Mutating a nanobody against an archaeal thymidylate kinase

The target is a probable thymidylate kinase from Archaea, possibly a single domain of it: MFIVFEGIDGSGKTTQSGLLAKKLNAFWTCEPSNSSVGKLIREILSGKIKVDDKTLALLFAADRVEHTKLIKEELKRRDVVCDRYLYSSIAYQSIAGVDEDFIKSINRYALKPDVVFLLIVDIETALKRVKTKDIFEKKDFLEKVQNKYLELAEEYNFIVIDTTKKSINEIHKEILEYLKEYNKVYKL

The starting binder is a nanobody of 126 residues: QVQLVESGGGSVQAGGSLRLSCAASGNTDLLLYMGWFRQAPGKEREGVAALPYGGTEKYYADSVKGRFTVSLDNAKNTVYLQMNSLKPEDTALYYCAATELAPFEGLLELEKWQYWGQGTQVTVSA

Predicted structure:
Amino acid sequence: MFIVFEGIDGSGKTTQSGLLAKKLNAFWTCEPSNSSVGKLIREILSGKIKVDDKTLALLFAADRVEHTKLIKEELKRRDVVCDRYLYSSIAYQSIAGVDEDFIKSINRYALKPDVVFLLIVDIETALKRVKTKDIFEKKDFLEKVQNKYLELAEEYNFIVIDTTKKSINEIHKEILEYLKEYNKVYKL
Amino acid sequence: QVQLVESGGGSVQAGGSLRLSCAASGNTDLLLYMGWFRQAPGKEREGVAALPYGGTEKYYADSVKGRFTVSLDNAKNTVYLQMNSLKPEDTALYYCAATELAPFEGLLELEKWQYWGQGTQVTVSA
Repeated sequence: MFIVFEGIDGSGKTTQSGLLAKKLNAFWTCEPSNSSVGKLIREILSGKIKVDDKTLALLFAADRVEHTKLIKEELKRRDVVCDRYLYSSIAYQSIAGVDEDFIKSINRYALKPDVVFLLIVDIETALKRVKTKDIFEKKDFLEKVQNKYLELAEEYNFIVIDTTKKSINEIHKEILEYLKEYNKVYKL
Repeated sequence: QVQLVESGGGSVQAGGSLRLSCAASGNTDLLLYMGWFRQAPGKEREGVAALPYGGTEKYYADSVKGRFTVSLDNAKNTVYLQMNSLKPEDTALYYCAATELAPFEGLLELEKWQYWGQGTQVTVSA
């Protein structure tokens, strides 16, 4: 089973993807991956290297092509839980000004997840978790990104979980309950 | 309330090997990472090695890469440190650590780690 977690930073997606991977004895992975392309992307995101927004979109797509090969191999043996995937590229880069149809086109080789969890959070709560330095600029951008994620949730049928005012354990149990119901409806 | 108990410390000659073990007990369901830190006399505590539950990626300090191997038995909640080609500079009190936090960056930084063992002494003689 290929399970994806999406959300803005501070939503709890990394913690929750790790807990689910541990519970399922699944392969826990993320994007950007640990590849050479993934490392370059992290240098760009940190501000060490500046590139055009379309270049960054292509680099994420390239990293995802190679990462998909690893995901497919692991799926032969166990479930895979991925922290960020295609939908991060659509949400962040379309809000950054890259044409959405371009982003979808360059990612046409992406593996379709079985389940996508979108973790949403109150923006003020997210900002407190991630030590923002430019609150006004980051606040407005994150609001647009999370609204874009909610549009994608309707398009791709994500399971939306509000993490505001919930403990780590409460959210983890809610995720497990959704997977139980998913398996009853879509699997024998 | 997580408790960590280290074992396997001792004295060895340079070039020798030791295997450290650390068992976690208590409320371990939310643990995401386990790892090893060390503190030599008169020095600050430093990260040695760490890994996640369920993942394959292992993290090492540059000073131990190629000589030390970290592993984790999920069923026993036990992290191991296989230390090979030991040097006198590896002499330290070795601490087991665990965390419920998800730090992809700076994993070997002390502030990311919530639970600590009492430590086990490793002494490497010339």

The site on the target includes a helix carrying Thr14, Thr15, Gly18, Leu19 and Lys22, a strand running from Phe27 to Cys30, and neighbours such as Asn25, Asn34, Arg42 and Asp83. The nanobody's first binding loop, CDR1, lies along the helix, CDR2 meets the strand, and CDR3 reaches both. Residues are numbered sequentially along each chain, not by an antibody scheme.

Every structure here, and every verdict on whether a mutation helps, hurts or preserves binding, is computed rather than measured. Each candidate is built from and compared with the incumbent, the best design so far, and all mutations are in the nanobody.

How do L31E and F104Y alter the interaction between binder and target?

Prediction: The interaction is diminished. In the incumbent, Leu31 in CDR1 makes a backbone hydrogen bond to target Lys22, and Phe104 in CDR3 rests against target Thr14, Trp28 and Cys30. The candidate cannot be placed reliably on the target, so it is unclear whether the new charge or the added hydroxyl is responsible.

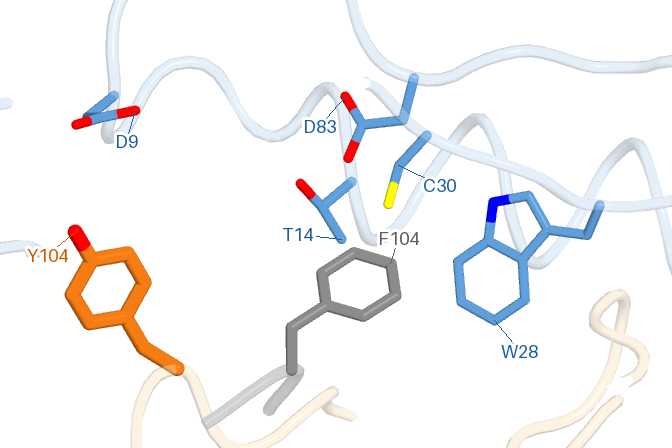
F104Y, overlaid on the incumbent's pose, with the old side chain gray, the new one orange and target residues including Trp28, Cys30 and Asp83 blue. Here and below, any dashes link polar atoms that lie close in one sampled model; only those that persist from model to model count as bonds in the text.

Would L30V with P52R count as affinity maturation?

Prediction: No, the pair erodes computed affinity. The binder's Leu30 ordinarily lies against target Leu19, and its Pro52, in CDR2, against target Trp28. Valine has less reach, and arginine puts a long, charged chain in place of a compact ring. Either could spoil a nonpolar contact, but the new arrangement is uncertain.

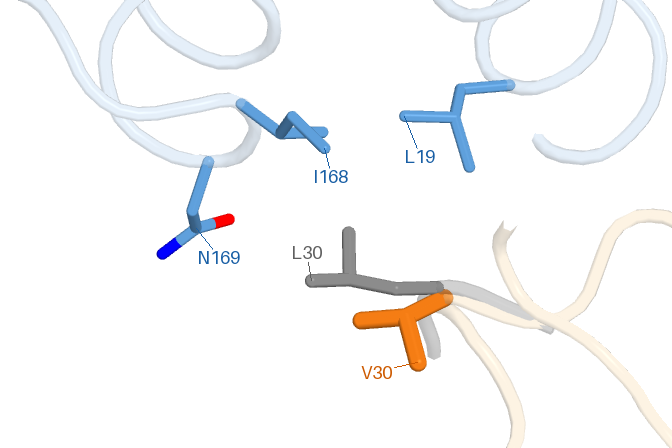
L30V, overlaid on the incumbent's pose, near target Leu19, Ile168 and Asn169.

Does binding survive Y53Q intact?

Prediction: No, it is expected to weaken. Tyr53 in CDR2 leans on target Lys22, and with glutamine there no dependable binding mode emerges. Since this mutation comes alone, the loss belongs to it. A plausible reason is that a flat aromatic ring covers the hydrocarbon stem of lysine better than a flexible amide can.

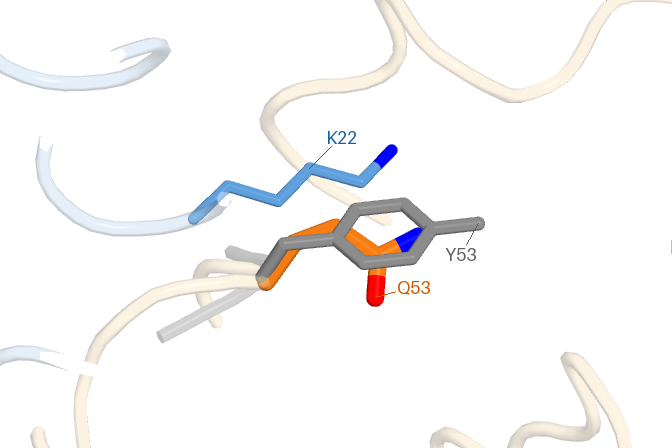
Y53Q beside target Lys22.

Are L31Y and Y53W tolerated without loss of affinity?

Prediction: No, modelled affinity is lost. Both original residues engage target Lys22, Leu31 by a backbone hydrogen bond and Tyr53 by packing. Two larger side chains may crowd that lysine, though the candidate's placement is too doubtful to confirm it.

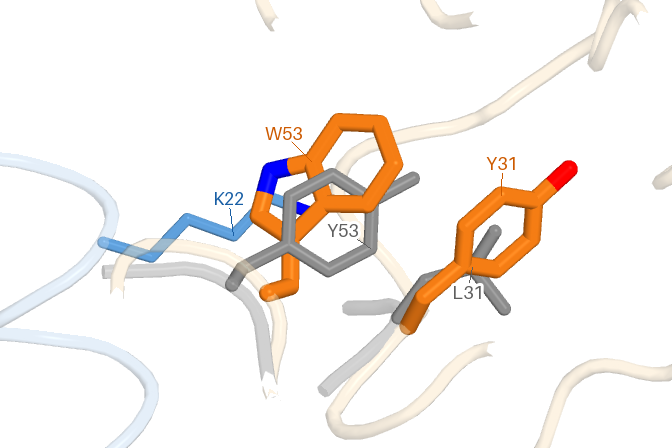
Y53W and L31Y, overlaid on the incumbent's pose, with target Lys22.

What do Y53D and A102I do to the interaction?

Prediction: They diminish it. Aspartate removes the ring that sits against target Lys22, while isoleucine adds branched bulk where Ala102 in CDR3 meets target Thr14. A salt bridge to the lysine is conceivable, but there is no trustworthy complex to show one, and the two effects cannot be separated.

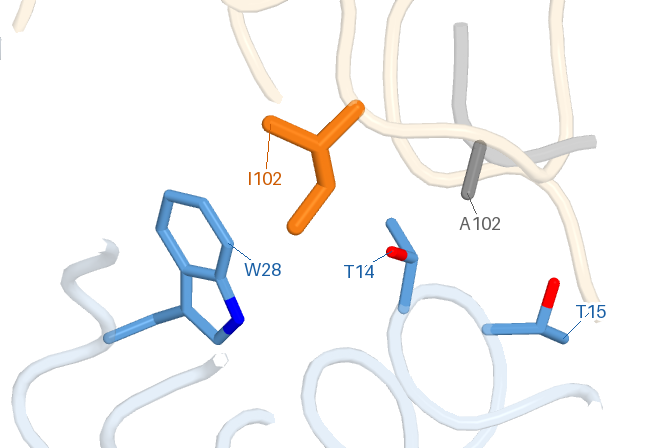
A102I with target Thr14, Thr15 and Trp28.

Do L30I and T56A mature affinity?

Prediction: No, computed affinity falls. In the incumbent, Leu30 contacts target Leu19, and Thr56 in CDR2 contacts target Phe27. Moving a branch point and trimming a small side chain look like mild changes, yet the candidate finds no convincing position. One or both contacts may depend on exact shape.

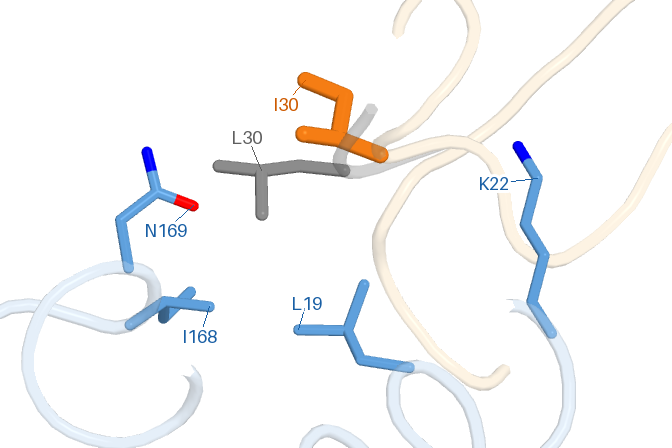
L30I among target Leu19, Lys22, Ile168 and Asn169.

Does binding come through L32Y and Y33W intact?

Prediction: No, it weakens in the model. Leu32 in CDR1 fits against target Thr15, Gly18 and Leu19, while its neighbour Tyr33 touches target Trp28. A glycine leaves a shallow hollow on a helix, which may suit leucine better than tyrosine. The bulkier tryptophan could equally be at fault, as the new contacts are unresolved.

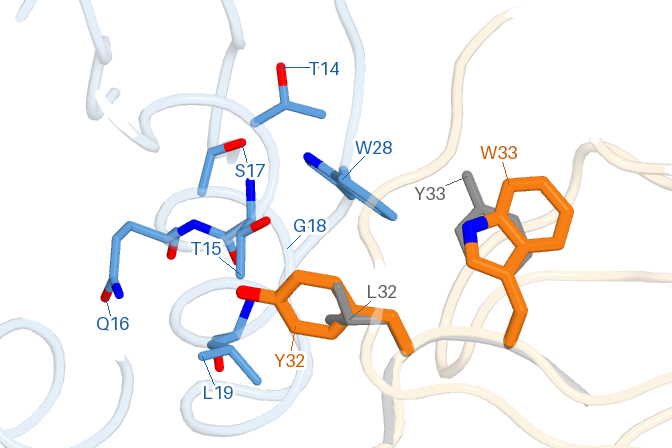
L32Y and Y33W, overlaid on the incumbent's pose, with target Thr14 through Leu19 and Trp28.

Can the nanobody take Y33A and P52I without losing affinity?

Prediction: No, it is expected to lose affinity. The binder's Tyr33 and Pro52 both lie against target Trp28, so this candidate alters two partners of one ring, and its docking becomes uncertain. Lost aromatic surface or lost proline rigidity could each explain that. The starting design is still the incumbent.

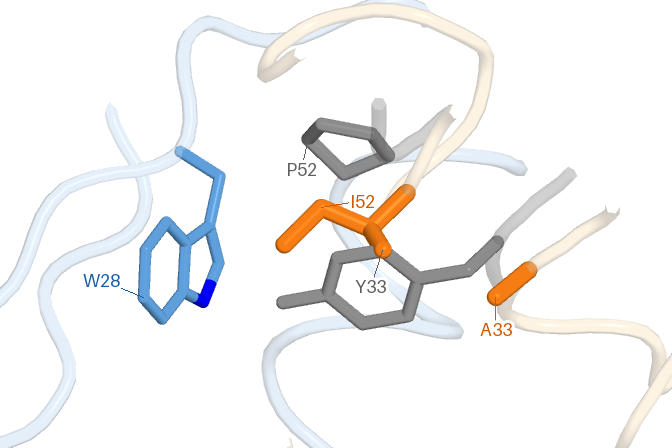
P52I and Y33A around target Trp28.

How does F104H change the interaction with the target?

Prediction: The interaction is greatly enhanced. Like phenylalanine, His104 nestles against target Thr14, Trp28 and Cys30, but it also forms a hydrogen bond to target Asp83. The likely advantage is a ring that keeps the packing while offering a nitrogen donor to the carboxylate. Tyrosine also has a donor, but it is longer and was tried only alongside L31E. The F104H candidate becomes the incumbent.

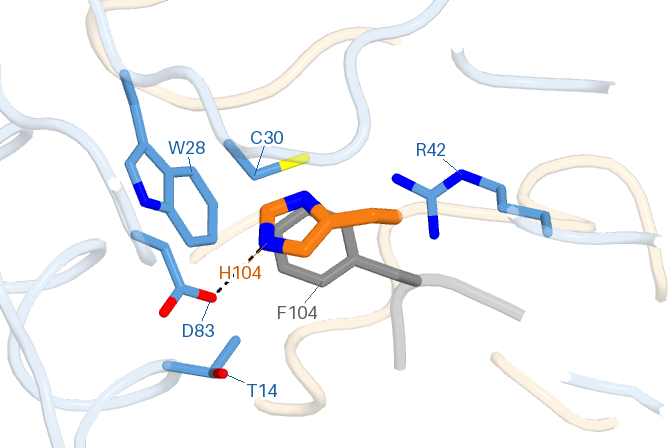
F104H with target Thr14, Trp28, Cys30, Arg42 and Asp83.

Would P103L with the reversion H104F be an affinity-maturing change?

Prediction: Yes, it matures computed affinity. The binder's Pro103 has no stable contact, and Leu103 only grazes target Thr14. Phe104 gives up the hydrogen bond but packs against target Thr14, Trp28, Thr29, Cys30 and Asp83, while the binder's Ala102 gains a contact with target Thr15.

This candidate differs from the start only by P103L, so leucine earns the credit for the gain over that design. Its own contact explains little, but replacing proline may let CDR3 settle more closely. The result does not show that phenylalanine beats histidine. Both mutations carry forward.

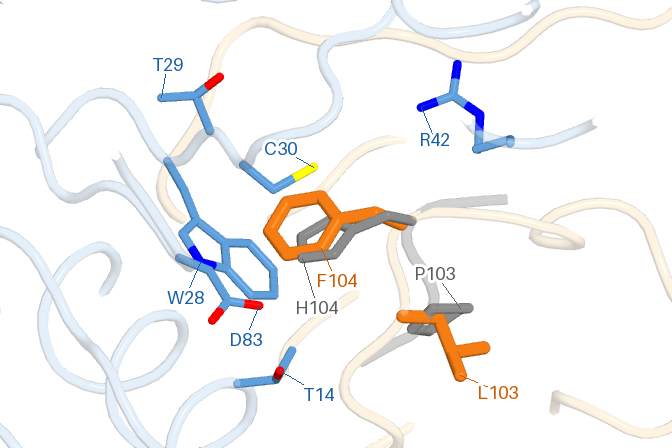
H104F and P103L with target Thr14, Trp28, Thr29, Cys30 and Asp83.

Does binding hold up under Y53L and G55R?

Prediction: No, modelled binding weakens sharply. Leucine replaces the ring next to target Lys22, and arginine replaces Gly55 in CDR2, which just brushes target Ala26, Phe27 and Trp28. No reliable complex results. Losing tyrosine fits the Y53Q result, although there may also be too little room for arginine.

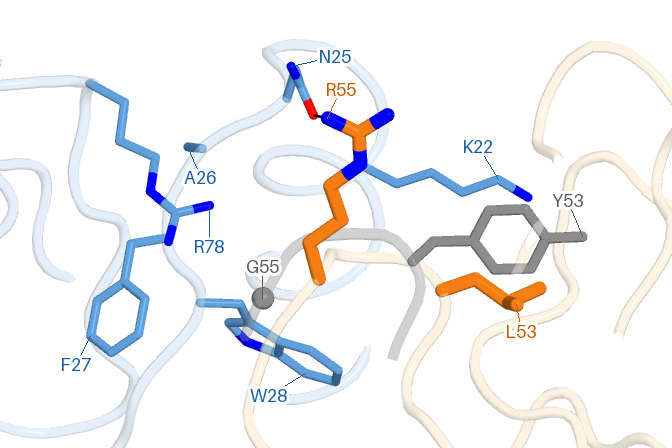
G55R and Y53L with target Lys22, Asn25 through Trp28, and Arg78.

Are L30I and P52L tolerated with no cost in affinity?

Prediction: No, the expected loss is large. The incumbent's Leu30 still meets target Leu19 and its Pro52 still meets target Trp28, whereas the replacements cannot be located with confidence. Both positions have appeared in other losing pairs, which suggests that being hydrophobic is not enough, but neither is tested alone.

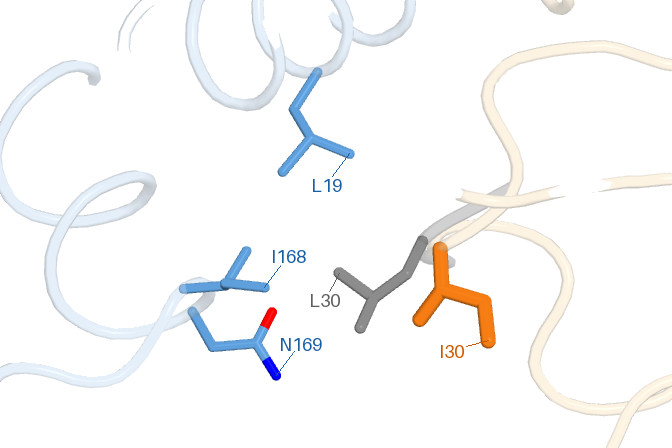
L30I, overlaid on the incumbent's pose, beside target Leu19, Ile168 and Asn169.

What effect do L32G and E57W have on the interaction?

Prediction: It is greatly diminished. Glycine deletes the Leu32 side chain, which in this incumbent touches target Gly18, Leu19 and Trp28. Tryptophan replaces Glu57 in CDR2, the hydrogen bond partner of target Asn34. Either loss could explain why the candidate lacks a well-defined position on the target.

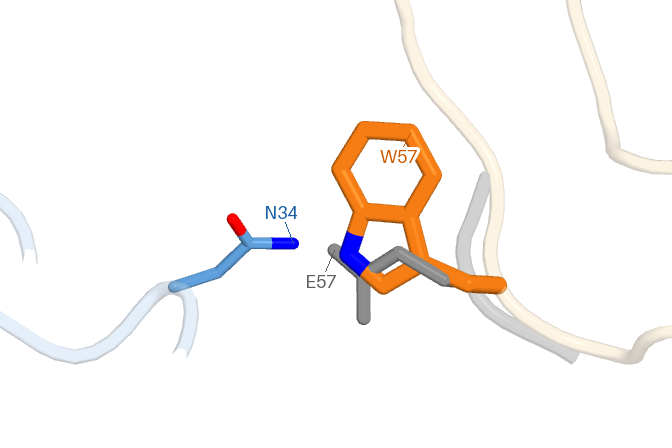
E57W, overlaid on the incumbent's pose, next to target Asn34.

Do Y33A and F104H together qualify as affinity maturation?

Prediction: Yes, computed affinity rises. Ala33 loses the tyrosine's contact with target Trp28. His104 has a narrower footprint than phenylalanine, lying against target Trp28 and Cys30, but restores the hydrogen bond to target Asp83. Elsewhere, the binder's Ala102 now reaches target Trp28, and its framework residue Asn74 hydrogen bonds to the backbone of target Lys22.

Histidine's earlier success makes it a likely contributor, but the share due to Y33A is unknown. Alanine is at least acceptable here, which casts some suspicion on P52I in the earlier pairing. This candidate becomes the incumbent.

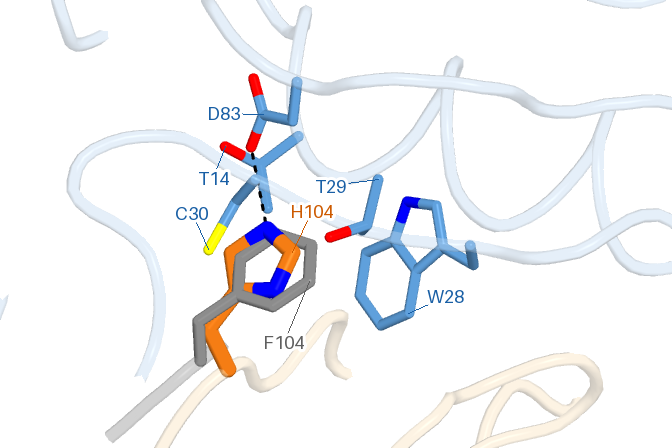
F104H with target Thr14, Trp28, Thr29, Cys30 and Asp83.

Does binding survive E105D intact?

Prediction: Yes, modelled binding stays about the same. Glu105 in CDR3 only skims target Arg42, and the shorter aspartate keeps the charge but makes no lasting contact. That glancing touch seems to matter little, and the incumbent stays.

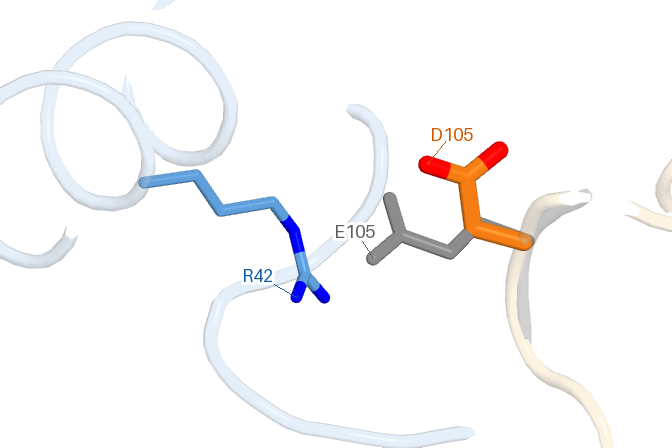
E105D near target Arg42.

The best design overall carries Y33A, P103L and F104H, has a confidently modelled interface and is predicted to bind far better than the start: QVQLVESGGGSVQAGGSLRLSCAASGNTDLLLAMGWFRQAPGKEREGVAALPYGGTEKYYADSVKGRFTVSLDNAKNTVYLQMNSLKPEDTALYYCAATELALHEGLLELEKWQYWGQGTQVTVSA

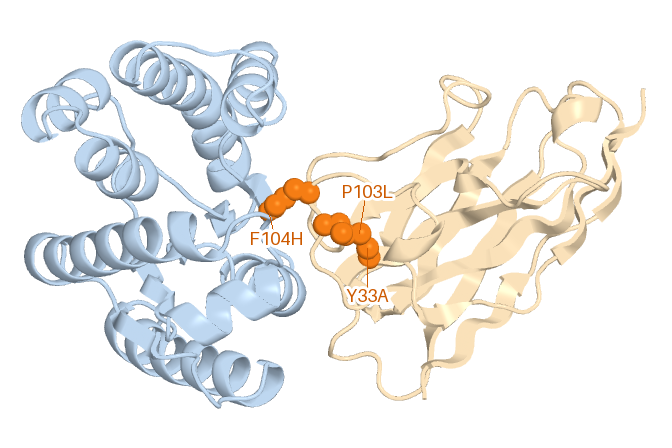
The whole final complex, with the target pale blue, the binder pale orange and the side chains that differ from the start as orange spheres.

What does this target want from a binder? The predictions favor a flat ring at binder position 104 against target Trp28 and Cys30, especially histidine, which also hydrogen bonds to target Asp83. They favor leucine over proline at 103, perhaps through loop shape, and retain a small alanine at 102 against target Thr14 and Trp28. With that CDR3, position 33 can be alanine and position 105 can be either acidic residue.

Along the helix, the favored design keeps Leu30 and Leu32 against target Leu19, and holds target Lys22 with backbone hydrogen bonds from Thr28, Asp29 and Leu31 and with the ring of Tyr53. Its Asn74 bonds to target Lys22 and Asn25. In CDR2, Pro52 and the Gly54 backbone engage target Trp28, Thr56 meets target Phe27, and Glu57 bonds to target Asn34.

The predictions argue most directly against replacing the binder's Tyr53. They also discourage reshaping its CDR1 leucines or Pro52, trimming Thr56, and adding bulk at positions 55, 57 or 102, although those warnings rest on paired mutations whose separate effects remain unknown.